Client: One residue catches my eye at this site: a methionine midway along a target helix, with more methionines on either side. The target is a DUF1652 domain-containing protein from Pseudomonas, and the binder is a small designed protein. These are the starting sequences.

Target sequence: MHSKPDIQRVLETAFLPSRCECIIGANDSFSVKLINPASGDIELYVANMPLSELSTSRSIARLVLSLREQRDLMGKMELSMRRLG
Starting binder sequence: MEKPYKLNVVVYDPGIVIRALAVVEPVDDDKYRAKVRIWIRPADDDDDDDGEVEFLEGDLIIPKSDVKDIEDLAVVIAERVVEYVRKRRRRRRR

In silico complex, binder last:
Amino acid sequence: MHSKPDIQRVLETAFLPSRCECIIGANDSFSVKLINPASGDIELYVANMPLSELSTSRSIARLVLSLREQRDLMGKMELSMRRLG
Amino acid sequence: MEKPYKLNVVVYDPGIVIRALAVVEPVDDDKYRAKVRIWIRPADDDDDDDGEVEFLEGDLIIPKSDVKDIEDLAVVIAERVVEYVRKRRRRRRR
Repeated sequence: MHSKPDIQRVLETAFLPSRCECIIGANDSFSVKLINPASGDIELYVANMPLSELSTSRSIARLVLSLREQRDLMGKMELSMRRLG
Repeated sequence: MEKPYKLNVVVYDPGIVIRALAVVEPVDDDKYRAKVRIWIRPADDDDDDDGEVEFLEGDLIIPKSDVKDIEDLAVVIAERVVEYVRKRRRRRRR
């Protein structure tokens, strides 16, 4: 209970201007959708994350870092595909 | 969808974490094709600095009838990535 609002607030702050939609499932799992506010598309989908991975501030910070790294990787692929034009 | 849709996916499957980059485009009037690049690492309690990372590439064909809307497409892609990974890992013994 205390974890969902806090987690959502951290993720929204860490990924502005993207919107964050968080869902806690019946299996003690956590899912996150990061949504591009201009297009409405889902840029990043995290699925079936065990709530135990979110039990500490340290584990939440680790999650944020890993998601930023993955987002950056997609950006690098997009630039490489465009060719310098 | 007129331009390719680009999606980052992270899926926790027991014992591993699957990260995928997908570029999705419609093909034929009734299907999507998702070109995926997939990285698989063990789920540890420690830092993720030293893990064996397995890399896979592939195309996933998704009938449009399997997808209710754009939000659902992300979920369906994640499910198909997990299925793809599980099939490939079943062929490995060591």

Consultant: That methionine is Met74. Its helix also presents Gln70, Leu73, Met77, Glu78 and Met81, and beside it runs a target strand, Glu43 to Met49. In the starting model, the binder's first strand pairs with that strand, its second and third strands cover the helix, and its own helix rests near the target's Tyr45. Everything here, structures and outcomes alike, is computed from modelled interfaces; no experiment has tested it.

Client: Start with V11M, on the binder's first strand. What's its predicted effect on binding?

Consultant: Neutral, so the working design stays as it is. Val11 sits against the target's Ala47, and Met11 does the same. Swapping one greasy side chain for a longer one probably adds little beside so small a partner.

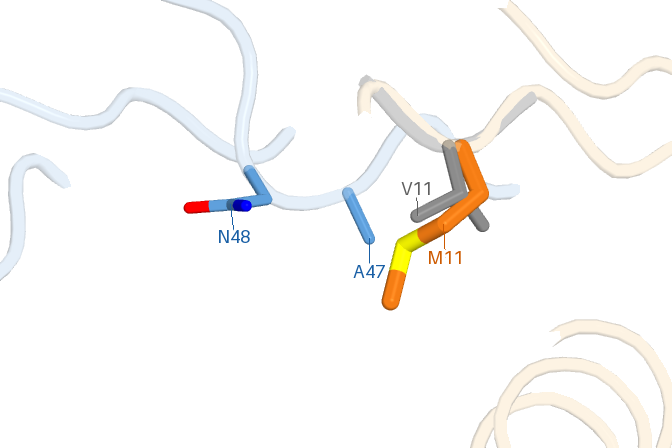
V11M, with the old side chain in gray, the new one in orange and the target's Ala47 and Asn48 in blue. Only one of the repeated predictions is pictured each time, with dashes for its possible hydrogen bonds; some don't hold up in repeat predictions, and the text doesn't count them.

Client: What consequence does V10I, one residue back, have for predicted binding?

Consultant: None; it is unchanged, and the mutation isn't kept. Both residues pair backbone to backbone with the target's Tyr45 and Ala47 and lie on Val46. Ile10 also reaches Gln70, and the binder's Arg19 gains a hydrogen bond to Ser66. One extra carbon is a small change, which may be why little follows.

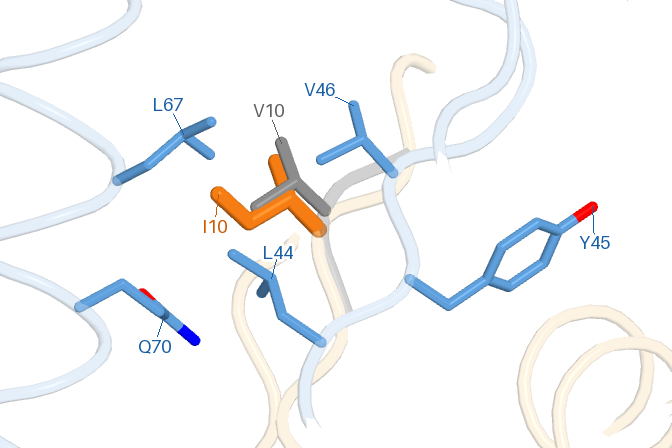
V10I beside the target's Leu44, Tyr45, Val46, Leu67 and Gln70.

Client: Say whether N8Q+V75I raises predicted binding. One is on the first strand, the other on the binder's helix.

Consultant: It doesn't; the prediction is flat, and neither mutation is carried forward. Gln8 keeps Asn8's backbone pairing with the target's Glu43 and Tyr45. Its side chain gains a hydrogen bond to the backbone of Gln70 but loses touch with Met74. Ile75 stays against Tyr45, as Val75 did. The gain and the loss may roughly cancel.

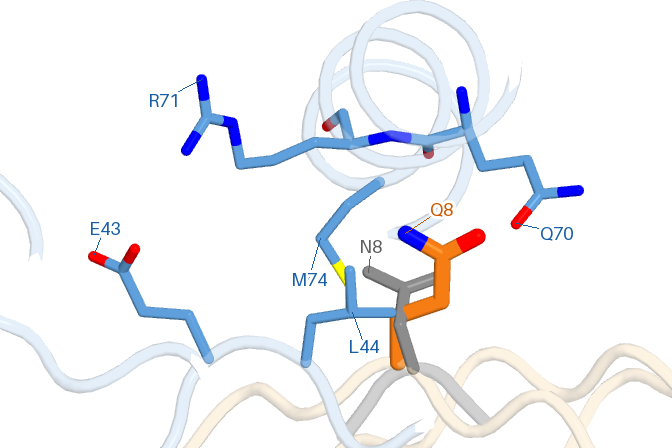
N8Q beside the target's Glu43, Leu44, Gln70, Arg71 and Met74.

Client: Rate L21E, on the second strand: is it predicted to help, hurt or do nothing?

Consultant: It hurts, and the variant is dropped. Leu21 lies across the target's Leu73, Met74 and Met77. Glu21 holds no lasting contact with the target, and the binder's Arg19 comes away from Gln70. A charged side chain is probably a poor match for such a greasy patch.

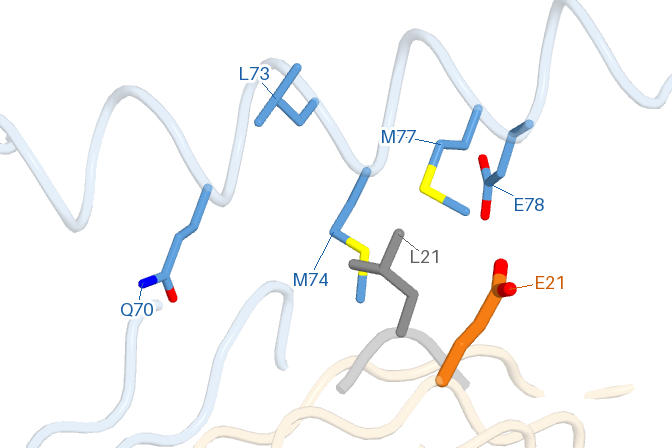
L21E beside the target's Gln70, Leu73, Met74, Met77 and Glu78.

Client: N8P+Y12M changes two positions on the first strand. The predicted effect on binding?

Consultant: Positive, and both mutations join the working design. Pro8 gives up the backbone pairing with the target's Glu43 but keeps the one with Tyr45, and it touches Ile42, Glu43 and Met74. Met12 keeps its backbone pairing with Ala47, adds a backbone hydrogen bond to Asn48, and lets go of Val46 and Pro50. Nearby, Val10 now reaches Met74, Arg19 reaches Leu73 and Leu21 reaches Met81, while Tyr5 loses Asp41 and Ile42. The fuller cover of the greasy helix may be what helps, but the two mutations can't be credited separately.

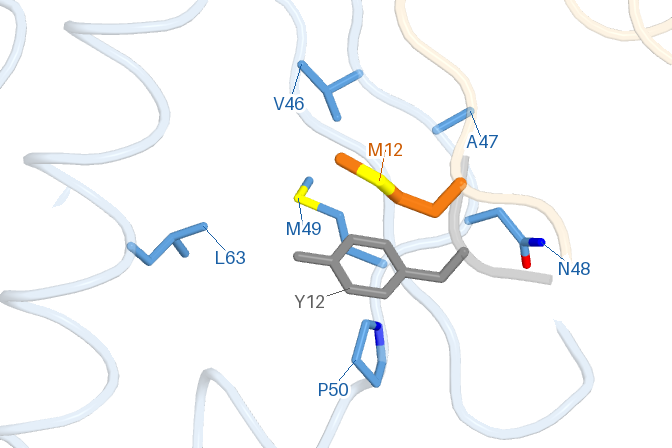
Y12M beside the target's Val46, Ala47, Asn48, Met49, Pro50 and Leu63.

Client: What does E71D, on the binder's helix, do to predicted binding?

Consultant: Nothing notable, so Glu71 stays. Glu71 forms a salt bridge with the target's Arg19, touches Ile35 and sits near the like-charged Glu21. Asp71 loses these and makes a backbone hydrogen bond to Lys33 instead. The negative charge remains near two positive target residues, which may explain the small effect.

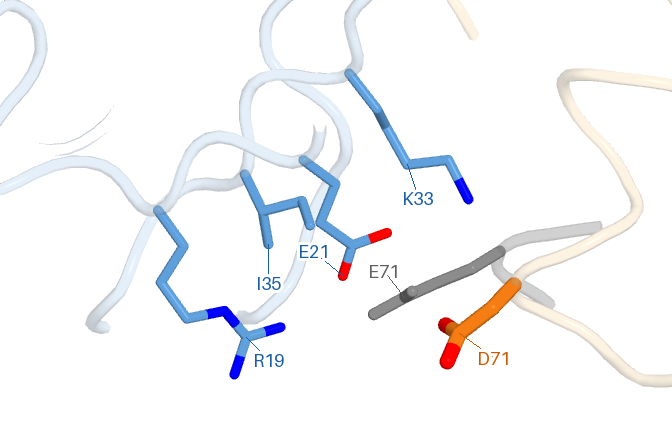
E71D beside the target's Arg19, Glu21, Lys33 and Ile35.

Client: Does P8Y+R19I raise predicted binding? It alters the first and second strands.

Consultant: It doesn't; it lowers it by a wide margin, and the working design stands. Tyr8 regains the backbone pairing with the target's Glu43 and keeps Tyr45, resting on Leu44 and Met74. The binder's Arg19 had a hydrogen bond to Gln70 and lay on Leu73, Met74 and Met77; Ile19 keeps only Met74. Val9, Val10 and Met12 each lose a contact too. The shorter Ile19 probably covers too little of the helix, though the pair can't be untangled.

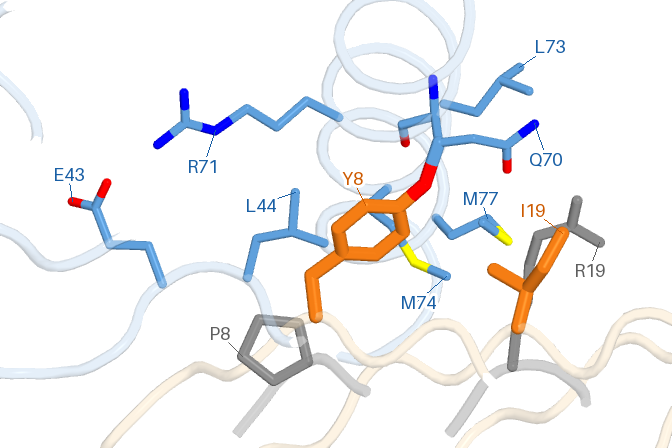
P8Y and R19I beside the target's Glu43, Leu44, Gln70, Arg71, Leu73, Met74 and Met77.

Client: Now L7Y+R19Y, again on the first and second strands. Is it predicted to help, hurt or stay neutral?

Consultant: Neutral, and neither mutation is kept. Tyr7 rests on the target's Ile42, as Leu7 did. Tyr19 gives up the hydrogen bond to Gln70 and the contact with Met77, but stays on Leu73 and Met74. A large side chain at 19 may make up for the lost polar contact.

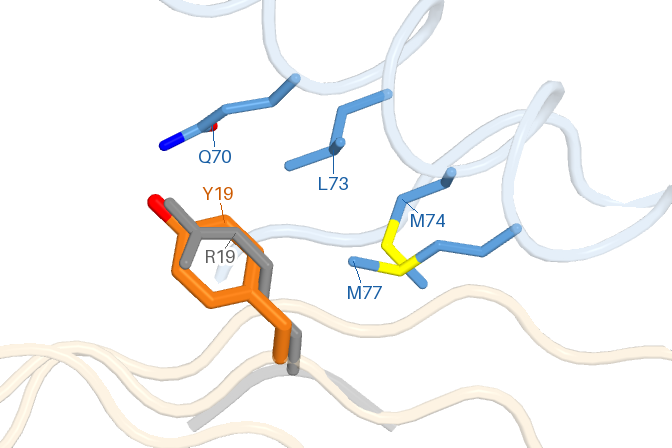
R19Y beside the target's Gln70, Leu73, Met74 and Met77.

Client: And V10I+M12P, both on the first strand? The predicted effect?

Consultant: Negative, and severely so; both are discarded. The model finds no placement it can trust for either new residue, so there are no new contacts to read. V10I alone was neutral in the starting design, which puts M12P under suspicion. Met12 makes two backbone hydrogen bonds, to the target's Ala47 and Asn48, and proline is a poor fit for such strand pairing.

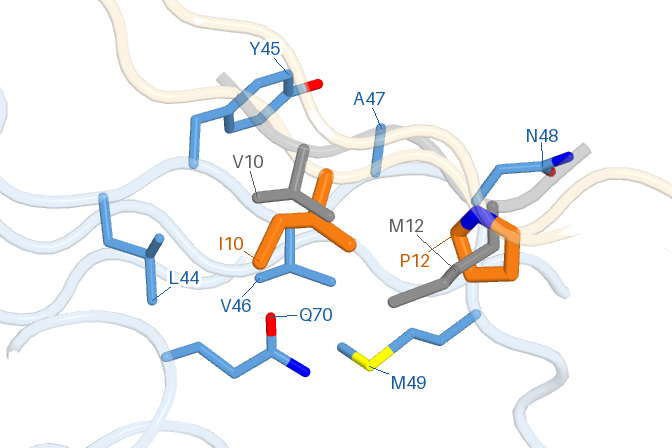
V10I and M12P beside the target's Leu44, Tyr45, Val46, Ala47, Asn48, Met49 and Gln70.

Client: What consequence does A78W, on the binder's helix, have for predicted binding?

Consultant: Binding becomes much weaker in the prediction, so Ala78 stays. Ala78 sits against the target's Tyr45. Trp78 leaves it for Ala47 and Asn48, and Met12 loses its contact with Asn48. Glu71 gains a salt bridge with Lys33, but that doesn't rescue the variant. Tryptophan is probably too bulky for this spot.

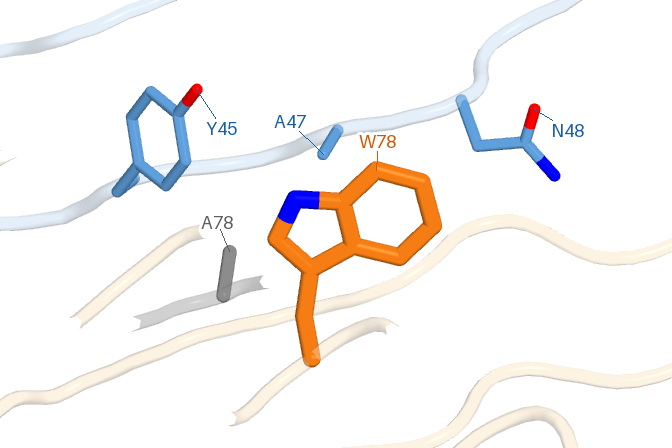
A78W beside the target's Tyr45, Ala47 and Asn48.

Client: Say whether A20Y, on the second strand, raises predicted binding.

Consultant: It doesn't; it lowers it, and the mutation is rejected. Ala20 and Tyr20 both only graze the target's Met74. The visible loss is next door, where Leu21 lets go of Met74 and Met77. The added bulk may disturb that neighbor.

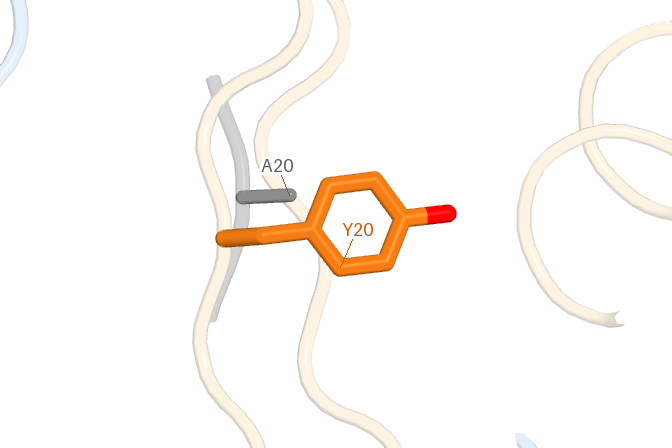
A20Y, with no target residue close enough to be drawn.

Client: Rate V9F+V75W, which enlarges one residue on the first strand and one on the helix.

Consultant: It hurts, by prediction, and neither is adopted. Phe9 still lies on the target's Tyr45, but Trp75 makes only light contact with Tyr45 and Ala47, where Val75 was firmly against Tyr45. Val10 loses Met74, Met12 loses Met49, and Glu71 loses its salt bridge with the target's Arg19. Tyr5 does gain Ile42. The extra size may be hard to accommodate, but which mutation costs more is unclear.

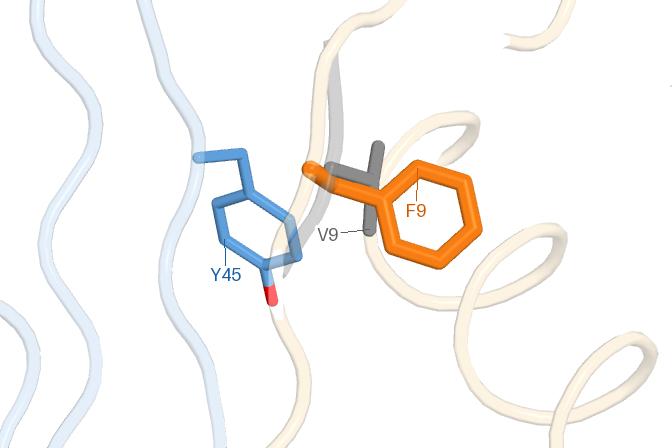
V9F beside the target's Tyr45.

Client: R37A, on the third strand: its predicted effect on binding?

Consultant: Neutral, so Arg37 remains. Arg37 and Ala37 both touch the target's Met81, and Glu71 picks up a salt bridge with Lys33. A methionine offers no charge for arginine to pair with, which may be why losing it matters little.

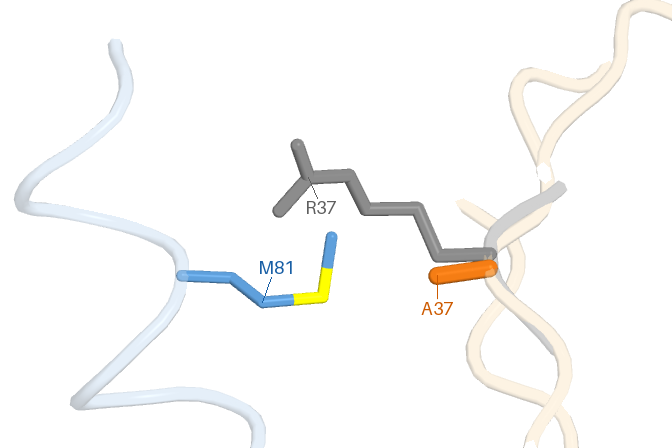
R37A beside the target's Met81.

Client: What does V10F+V75T, on the first strand and the helix, do to predicted binding?

Consultant: It weakens it greatly, and both are refused. Phe10 keeps the backbone pairing with the target's Tyr45 and Ala47, but its side chain trades Val46 and Met74 for Leu67 and Gln70. Thr75 merely brushes Tyr45. Met12 loses its backbone pairing with Ala47 and its contact with Asn48, and Glu71 loses its salt bridge with the target's Arg19. Phenylalanine may be too large here and threonine too polar, but the two can't be separated.

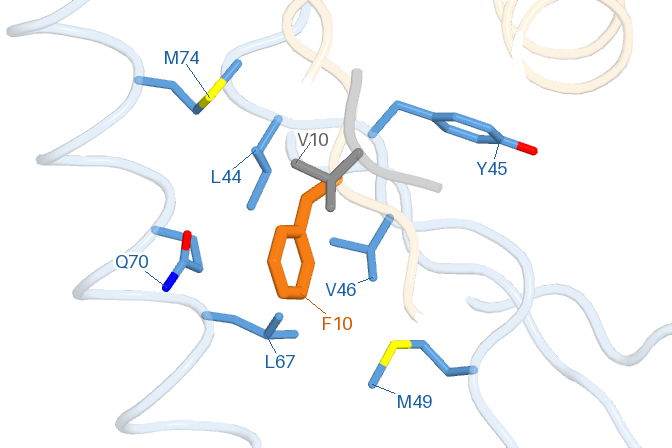
V10F beside the target's Leu44, Tyr45, Val46, Met49, Leu67, Gln70 and Met74.

Client: Does K6R+V9I, both on the first strand, raise predicted binding?

Consultant: It does, and both enter the working design. Arg6 keeps Lys6's salt bridge with the target's Glu78 and lies more closely on it, despite the like charge of Arg82 nearby. Ile9 touches Tyr45 and Met74 only lightly, while Glu71 gains a salt bridge with Lys33. Arginine's larger charged group may suit Glu78, though the credit is shared.

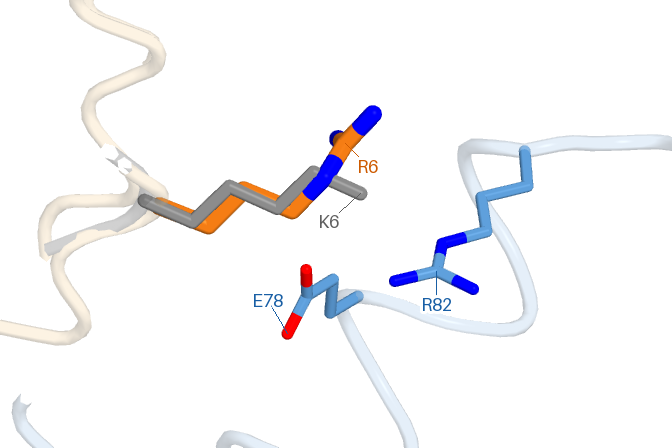
K6R beside the target's Glu78 and Arg82.

Client: And V82L, near the end of the binder's helix: predicted to help, hurt or do nothing?

Consultant: It helps, and Leu82 is carried forward. Val82 has no lasting contact with the target; Leu82 just reaches Asn48. Ile70 gains Ile42, while Val11 loses Ala47. These small shifts don't really explain the gain.

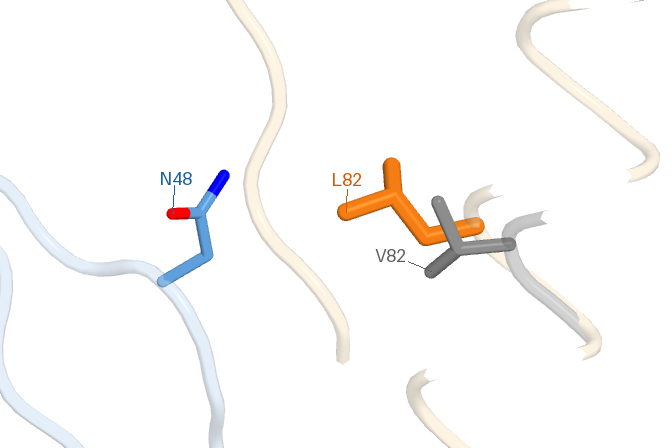
V82L beside the target's Asn48.

Client: So where does the working design end up?

Consultant: With K6R, N8P, V9I, Y12M and V82L together. This is the best design overall, predicted to bind far better than the start, and its modelled interface is a confident one.

Final binder sequence: MEKPYRLPIVVMDPGIVIRALAVVEPVDDDKYRAKVRIWIRPADDDDDDDGEVEFLEGDLIIPKSDVKDIEDLAVVIAERVLEYVRKRRRRRRR

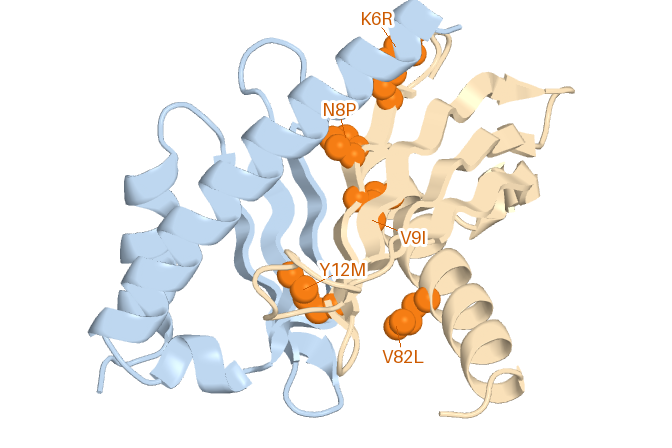
The whole final complex, with the target in pale blue, the binder in pale orange and the side chains that differ from the start as orange spheres.

Client: What, then, does this target want from a binder?

Consultant: The predictions favor a first strand that pairs with the target's Tyr45 and Ala47, with compact, greasy valine at 10 and methionine at 12. Isoleucine at 10 is tolerated on its own; phenylalanine there appears only in a failing pair, as does proline at 12. Proline at 8 arrives with a gain, but shared with Y12M.

Against the methionine-rich helix, position 21 wants a greasy side chain, not a charge. Position 19 seems to want a long or large one: arginine serves, tyrosine is tolerated alongside L7Y, and isoleucine falls in a failing pair. Position 20 is best left small.

Where the binder's helix meets Tyr45, keep alanine at 78 and avoid tryptophan. Valine suits 75, where tryptophan and threonine appear only in losing pairs. Charge belongs at the edges: an acid at 71 near the target's Arg19 and Lys33, and a positive side chain at 6 facing Glu78, with arginine perhaps better than lysine. Position 37 looks free to vary, and leucine at 82 is favored for reasons the contacts leave open.